# Substitutions in a nanobody against a bacterial DUF5348 protein

The target is a bacterial DUF5348 domain-containing protein.

Target sequence: MQPLLQPLRIPAGWLVQYNNGLYEIDPNPELVPEADGWWIFKEDMLTLWHERHNRLLDVGWYPEGNLEEGHYGLVMYEGDFTGELLYEFKTRDRTVLVAEIERLLWEVSCT

Starting nanobody, numbered sequentially rather than by an antibody scheme: QVQLQESGGGLVQAGGSLRLSCAASGSFSGRTATGWYRQAPGKQRELLASILPRMPPKYADSVKDRFTISRDNAKNTVYLQINSLKPEDTAVYYCNSLRVGSFSIKEEYWGQGTQVTVSS

Co-folded model of the target and the binder:
Amino acid sequence: MQPLLQPLRIPAGWLVQYNNGLYEIDPNPELVPEADGWWIFKEDMLTLWHERHNRLLDVGWYPEGNLEEGHYGLVMYEGDFTGELLYEFKTRDRTVLVAEIERLLWEVSCT
Amino acid sequence: QVQLQESGGGLVQAGGSLRLSCAASGSFSGRTATGWYRQAPGKQRELLASILPRMPPKYADSVKDRFTISRDNAKNTVYLQINSLKPEDTAVYYCNSLRVGSFSIKEEYWGQGTQVTVSS
Repeated sequence: MQPLLQPLRIPAGWLVQYNNGLYEIDPNPELVPEADGWWIFKEDMLTLWHERHNRLLDVGWYPEGNLEEGHYGLVMYEGDFTGELLYEFKTRDRTVLVAEIERLLWEVSCT
Repeated sequence: QVQLQESGGGLVQAGGSLRLSCAASGSFSGRTATGWYRQAPGKQRELLASILPRMPPKYADSVKDRFTISRDNAKNTVYLQINSLKPEDTAVYYCNSLRVGSFSIKEEYWGQGTQVTVSS
């Protein structure tokens, strides 16, 4: 059974480099079978790149597959992972994560 | 742990070309940057090119018209095509893998290097 991807409001200017792992499912160990944690809650969830402003936004789950003690990690870099870390945020709450993603995307686009 | 092994170096005349390979023992994730560096005797190590999955490659200005980095995901291998070689390109060429783990914790792995020698 394949969960649906999390809907996101992505403003113009952002290119989707990878969006094949941030699902619309909460990290609840009582509801997610243990066997599914490794592919639902993984490090490679979402990567967006803003070419004009040269910003990379990335989302993953850390530690990969660990629903009990893991969290979403949201980061923004100048350029790519070899560049300056501009922002980092962690949460276990998918709704909080989505709000923060969308806030950051709009902030960059309105600059 | 990721292990990296370079190959493809050797002796070549000026104007020639080589294709260097960097084979990885582990899978590349979307959070892994692979770079090619070189170091000539008595000089500092110099970044030449880097590549991430699904991103355009990046090059140092000094080599961008002669070197091309590429990736074969099926073989977990990154290549550096080095063309129009000059004696000043003589160096040990290293590949490097930088994996970004949880919250800016970075894991860096280096290969042993492959010698490129360009004769005039």

All structures here are computed, and the effects on binding are estimates that no experiment has tested.

## Round 1: L52R

In this binder, L52R is predicted to reduce binding. It replaces a hydrophobic CDR2 side chain with a long, positively charged one. Neither the starting design nor the variant settles into a reliable position on the target, so no contacts explain the loss. Leu52 stays.

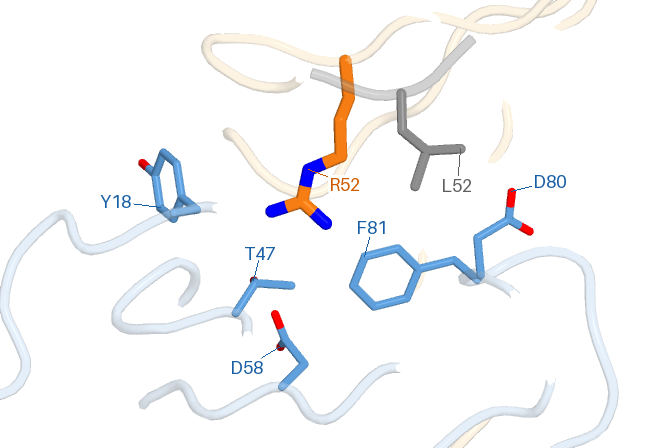
L52R near target Tyr18, Asp58, Asp80 and Phe81, with the old side chain gray, the new one orange and target residues blue, as in every close-up. Here and below, any dashes link polar atoms that lie close in one sampled model; only those that persist from model to model count as bonds in the text.

## Round 2: L52M and R99Y

Under L52M and R99Y, the computed affinity hardly moves. Methionine keeps the CDR2 position hydrophobic, while tyrosine trades a CDR3 charge for an aromatic ring. The binder's placement remains uncertain, so we learn little about either site, and the starting design remains the running best.

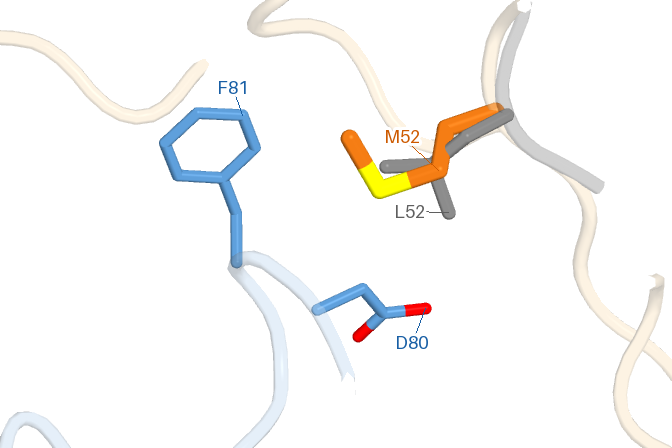
L52M beside target Asp80 and Phe81.

## Round 3: R31E and G101D

At a quick pass, R31E with G101D seems to hurt predicted binding. Together they reverse a charge in CDR1 and add an acid to CDR3. With no trustworthy model of either complex, we cannot trace the cost to an interaction. Both are dropped.

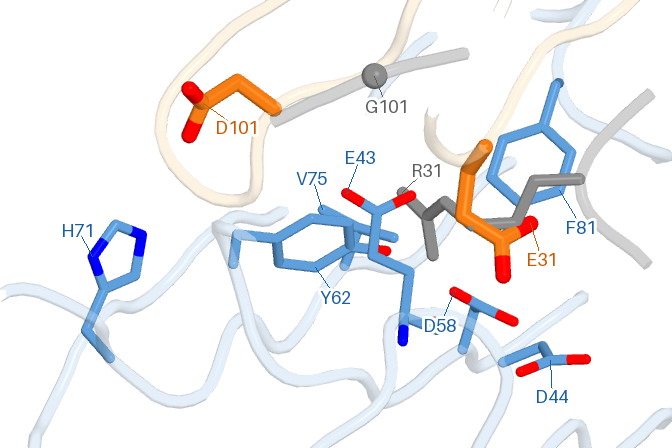
R31E and G101D with target Glu43, Asp44, Asp58 and Tyr62.

## Round 4: G30H and A33V

When G30H and A33V are introduced into the running best, predicted binding is greatly improved. A well-defined complex now appears. In CDR1, His30 lies against target Gln17, Tyr18 and Asp44, hydrogen-bonding to Thr47 and, through backbone, to Gln17. Val33 rests against target Phe81 and Thr82.

Histidine offers both a flat ring and hydrogen-bonding nitrogens, which suits a partly aromatic, partly polar patch. Valine offers Phe81 more nonpolar surface than alanine can. Either or both could be responsible, and the pair becomes the running best.

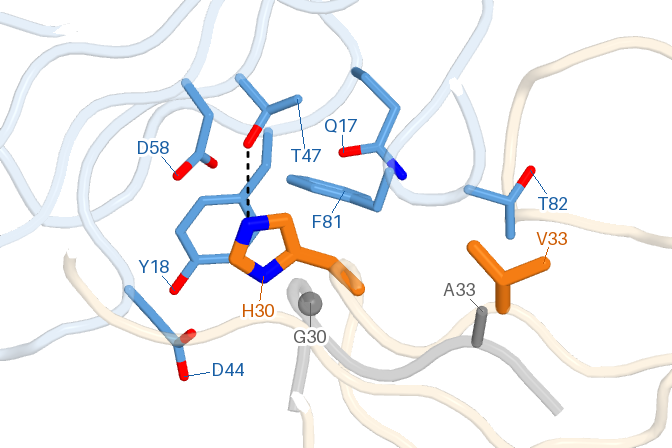
G30H and A33V among target Gln17, Tyr18, Thr47, Phe81 and Thr82.

## Round 5: P56Y and S102K

For the P56Y and S102K variant, we'd expect binding to be much weaker than the running best's. In CDR2, Tyr56 keeps proline's contact with target Trp49 and adds a hydrogen bond to Glu51. In CDR3, Ser102 only grazed target Tyr62, whereas Lys102 reaches Val75 and Tyr77 and forms a salt bridge with Glu88.

However, binder Val33 loses target Phe81 and Thr82, and binder Met55 loses Gln17. The larger side chains may gain their contacts by shifting the rest of the binder. Neither is kept.

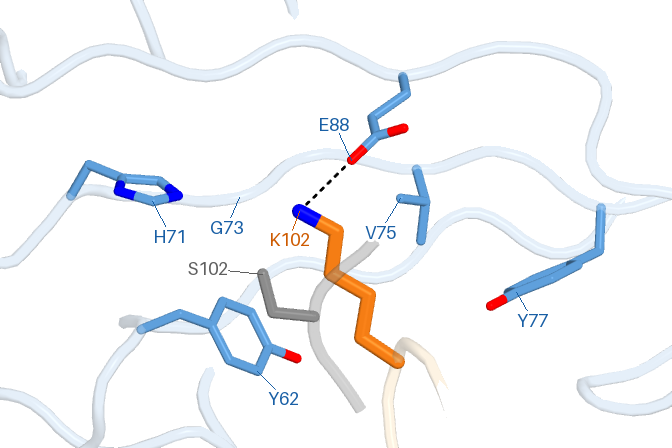
S102K with target Tyr62, Val75, Tyr77 and Glu88.

## Round 6: K58Q

The K58Q form of the binder is modeled to grip the target about as tightly as the running best. Lys58, in CDR2, gives up its salt bridge with target Asp80. Glutamine instead hydrogen-bonds to target Asn54 and touches Gly79, while binder Ser50 picks up a hydrogen bond to Asp80. That salt bridge appears replaceable, but with no gain, Lys58 stays.

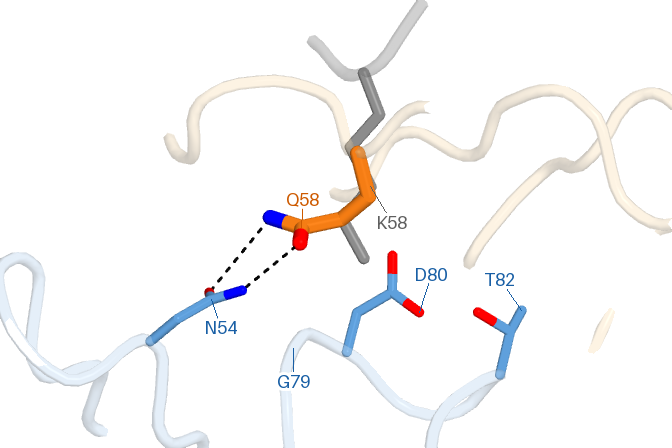
K58Q near target Asn54, Gly79 and Asp80.

## Round 7: R31Y and G101D

In this binder, R31Y with G101D is predicted to reduce binding sharply. Arg31 was a hub, forming salt bridges with target Asp44 and Asp58, hydrogen-bonding to Tyr62 and the Glu43 backbone, and touching Phe81. Gly101 merely brushed Tyr62. The variant can no longer be placed reliably.

Removing a positive charge and adding a negative one near this acidic patch is a plausible cause, and might also account for round 3. Both substitutions are discarded.

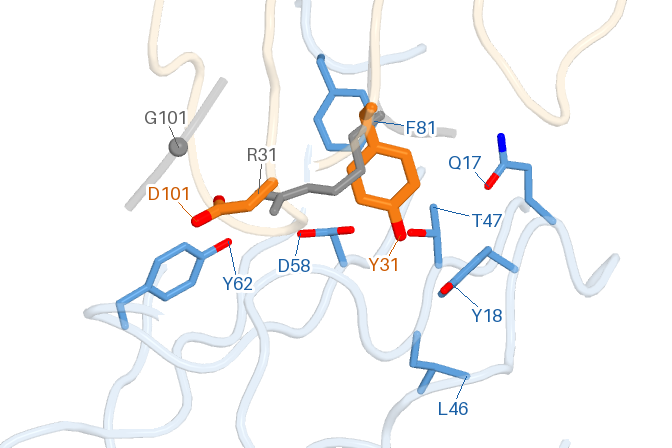
R31Y and G101D, overlaid on the earlier design's pose, with target Tyr18, Asp58, Tyr62 and Phe81.

## Round 8: H30G and L52I

Under H30G and L52I, the computed affinity falls steeply. Glycine replaces histidine's contacts with target Gln17, Tyr18 and Thr47 with just a backbone hydrogen bond to Asp44. Ile52 touches target Phe81 as leucine did. Elsewhere, binder Arg31 loses its Asp44 salt bridge, Val33 leaves Phe81, and Pro53 loses its backbone bond to Gln17.

This suggests that His30 steadies its neighbors, although isoleucine's different branching could contribute. The running best is unchanged.

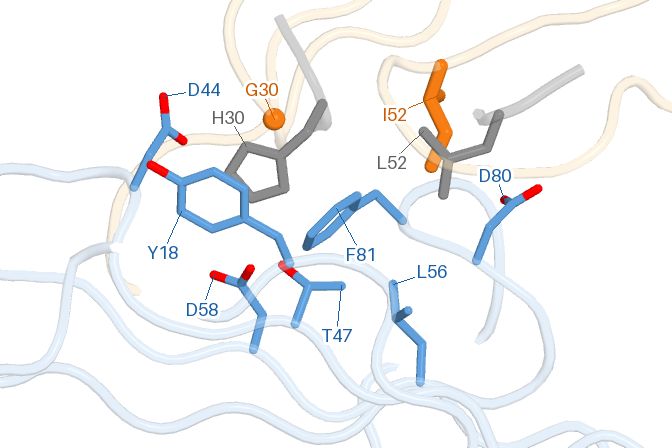
H30G and L52I with target Tyr18, Asp44, Thr47 and Phe81.

## Round 9: K58S and R99L

On a first look, K58S with R99L seems to hurt predicted binding badly. Binder Lys58 and Arg99 formed salt bridges with target Asp80 and Glu43, respectively, and neither replacement holds a lasting contact. New hydrogen bonds from binder Ser50 and Ser102 evidently do not compensate.

Round 6 tolerated losing the Lys58 charge, so suspicion falls on Arg99, on serine's short reach, or on removing both charges together. Neither substitution is retained.

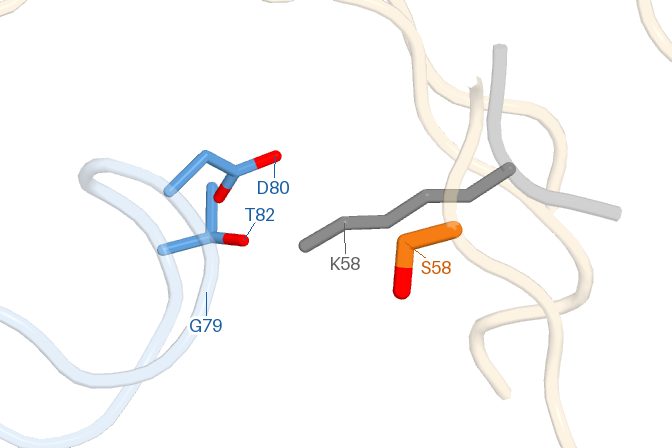
K58S near target Gly79, Asp80 and Thr82.

## Round 10: S102D

When S102D is introduced into the running best, predicted binding is left essentially unchanged. Aspartate sits more fully against target Tyr62 than serine did and hydrogen-bonds to His71. An acid is therefore tolerated at this part of the interface, though the added contacts bring no clear benefit. Ser102 stays for now.

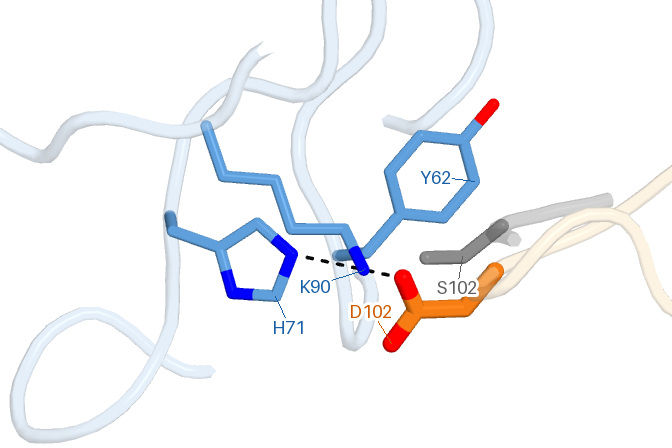
S102D with target Tyr62, His71 and Lys90.

## Round 11: L98I

For the L98I variant, we'd expect binding to be on par with the running best's. Either isomer at this CDR3 position leans on target Thr82, so the exact branching seems unimportant. Binder Arg99 loses its salt bridge with Glu43 at no evident cost, which cautions against blaming round 9 on that bridge alone. Leu98 remains.

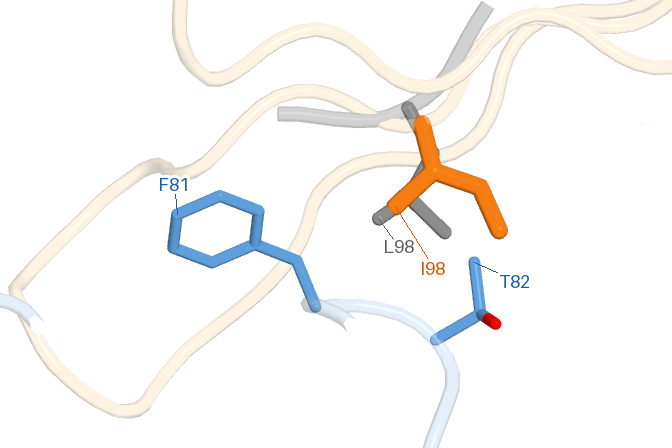
L98I beside target Phe81 and Thr82.

## Round 12: R31K

The R31K form of the binder is predicted to grip the target more tightly. Lysine keeps the salt bridge with target Asp58, the hydrogen bonds to Tyr62 and the Glu43 backbone, and the Phe81 contact. It gives up the Asp44 bridge but lies closely along Glu43 and Asp58. Binder Ser50 and Lys58 gain hydrogen bonds to target Asp80 and Thr82, respectively, while Val33 leaves Thr82.

Lysine's compact charged tip may fit this site better than arginine's broad one. This variant becomes the running best.

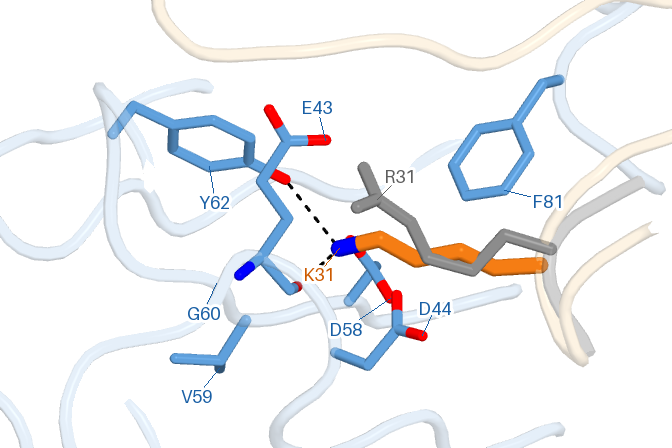
R31K among target Glu43, Asp44, Asp58, Tyr62 and Phe81.

## Round 13: G101S

In this binder, G101S is expected to reduce binding. Glycine skimmed target Tyr62, and serine only skims Glu43. Binder Val33 regains Thr82, but both it and Ser50 lose contact with target Asp80. Since position 101 contributes so little directly, glycine may matter for the backbone shapes it allows CDR3 to adopt. Gly101 is kept.

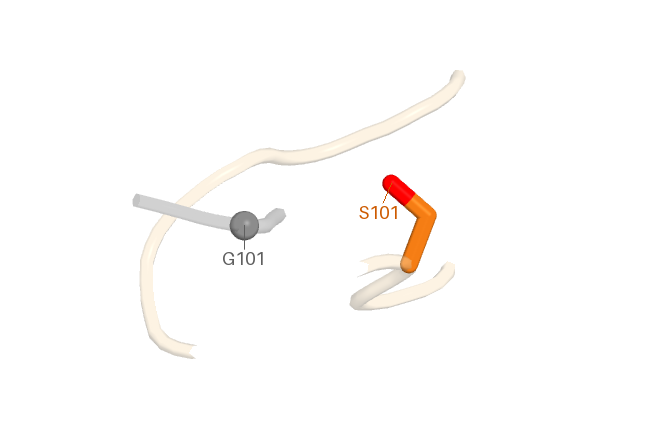
G101S, with the old binder overlaid on the new pose and no target residue near enough to draw.

## Round 14: M55L and S102D

Under M55L and S102D, the computed affinity moves upward. In CDR2, Leu55 keeps methionine's contacts with target Gln17 and Trp49 but not Leu56. Asp102 touches Tyr62 and hydrogen-bonds to His71, as serine was already doing in the running best. Binder Lys31 loses contact with Phe81.

These contacts do not explain the gain. Leucine is less flexible and may be easier to order against Trp49, but S102D was neutral only before Lys31 arrived, so the credit remains uncertain. Both enter the running best.

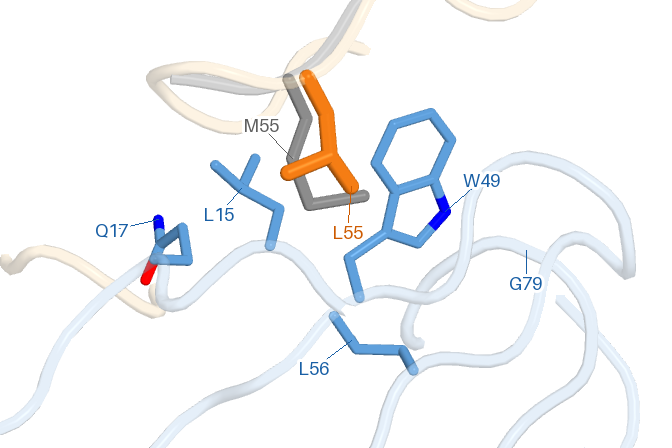
M55L with target Leu15, Gln17, Trp49 and Leu56.

## Round 15: S29D and G101S

At a glance, S29D with G101S seems to hurt predicted binding. Ser29, in CDR1, was only just in reach of target Asp44, and aspartate puts a like charge beside it. Ser101 now rests on Tyr62, while binder Ser104 loses a hydrogen bond to target Glu88. Repulsion is plausible, but G101S was unfavorable alone in round 13 and could account for the loss. Both are set aside.

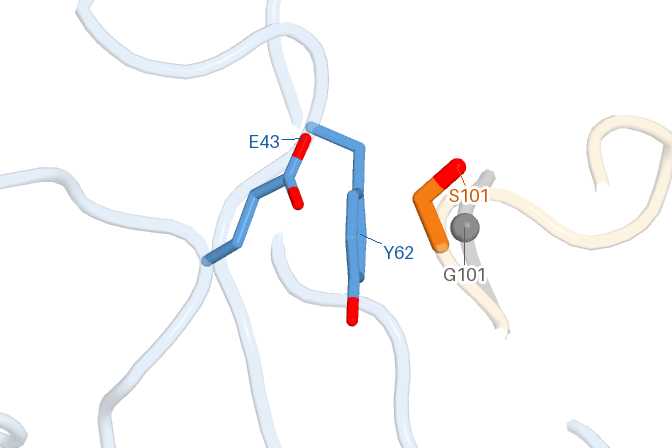
G101S near target Glu43 and Tyr62.

## Round 16: G101W and D102W

When G101W and D102W are introduced into the running best, predicted binding is weakened. Trp101 covers target Tyr62 and Pro63. Trp102 spreads over Tyr62, His71, Gly73, Phe89 and Lys90, exchanging aspartate's His71 hydrogen bond for a backbone bond to Tyr62.

Meanwhile, binder Leu98 loses target Phe81 and Thr82, and Phe103 loses Lys90. The bulky rings probably displace the rest of CDR3, and the pair is not carried forward.

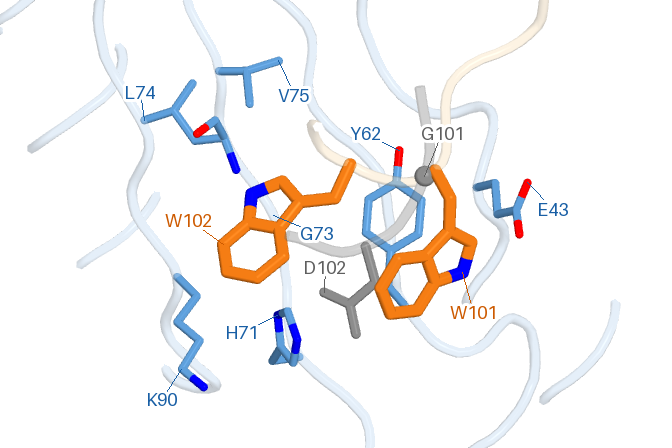
G101W and D102W with target Tyr62, His71, Gly73 and Lys90.

## Round 17: H30L and D102F

For the H30L and D102F variant, we'd expect binding to be far weaker than the running best's. Leu30 keeps the backbone bond to target Gln17 and the Tyr18 contact, but loses Asp44 and cannot make histidine's hydrogen bond to Thr47. Phe102 reaches target Gly73, Val75 and Lys90 but forfeits the His71 hydrogen bond. Binder Leu98 also leaves Phe81, and Ser104 loses its bond to Glu88.

Nonpolar surface seems a poor exchange for these polar interactions, though the cost cannot be divided between the sites. Neither is adopted.

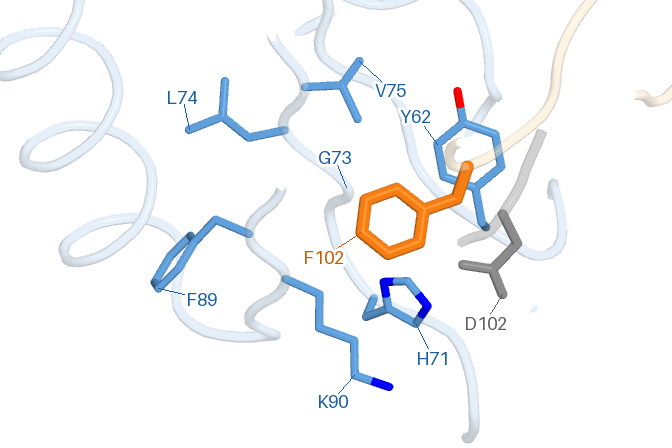
D102F with target Tyr62, His71, Val75 and Lys90.

## Round 18: V33S and D102Y

The V33S and D102Y form of the binder is modeled to grip the target much less tightly. Ser33 still touches target Phe81 but loses valine's contact with Asp80, and it offers the ring less hydrophobic surface. Tyr102 stays against Tyr62 without bonding to His71. Either change could be costly, and the running best stands.

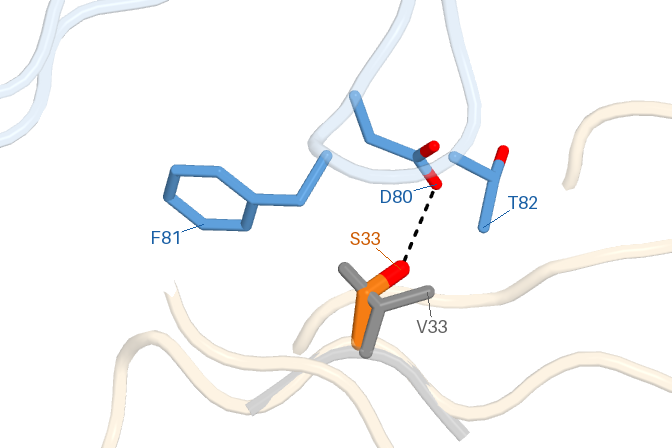
V33S beside target Asp80, Phe81 and Thr82.

## The final design

The best design overall comes from round 14 and carries G30H, R31K, A33V, M55L and S102D. It has a confidently modeled interface and is predicted to bind far better than the start.

Final sequence: QVQLQESGGGLVQAGGSLRLSCAASGSFSHKTVTGWYRQAPGKQRELLASILPRLPPKYADSVKDRFTISRDNAKNTVYLQINSLKPEDTAVYYCNSLRVGDFSIKEEYWGQGTQVTVSS

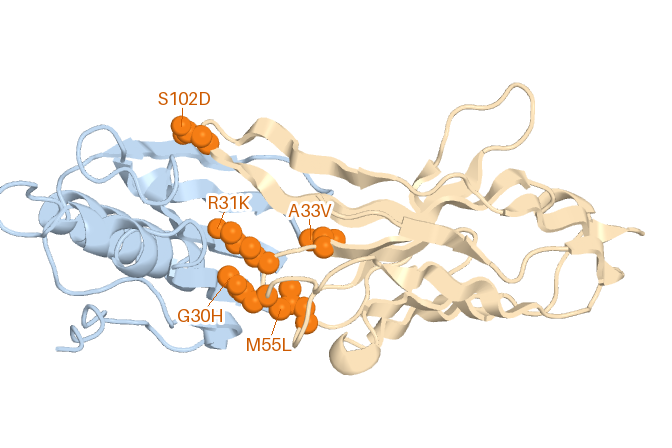
The whole final complex, with the target pale blue, the binder pale orange and side chains that differ from the start as orange spheres.

## What this target wants from a binder

In CDR1, the predictions favor a hydrogen-bonding ring, His30, against target Tyr18 and Thr47. They favor a positive charge at 31 for target Asp58, with lysine preferred over arginine, and a small hydrophobe, Val33, against Phe81.

In the modeled CDR2, Pro53 and Arg54 hydrogen-bond around target Val16 and Gln17, while nonpolar Leu55 and Pro56 cover Trp49. Polar side chains at 50 and 58 meet the target's Gly79–Thr82 loop, and glutamine serves as well as lysine at 58.

In CDR3, the predictions favor leucine or isoleucine at 98 beside target Thr82, glycine at 101, and a small polar residue at 102 for His71. Binder Arg99 pairs with target Glu43 and Asp44, Val100 meets Tyr77 and Phe81, and Phe103 and Ser104 engage Lys90 and Glu88.

The predictions argue against stripping positive charge or adding acids near target Glu43, Asp44 and Asp58, replacing His30 or Gly101, and putting large side chains at 102. Much of that evidence comes from paired substitutions, so individual blame is tentative. New contacts deserve particular caution when established ones disappear elsewhere.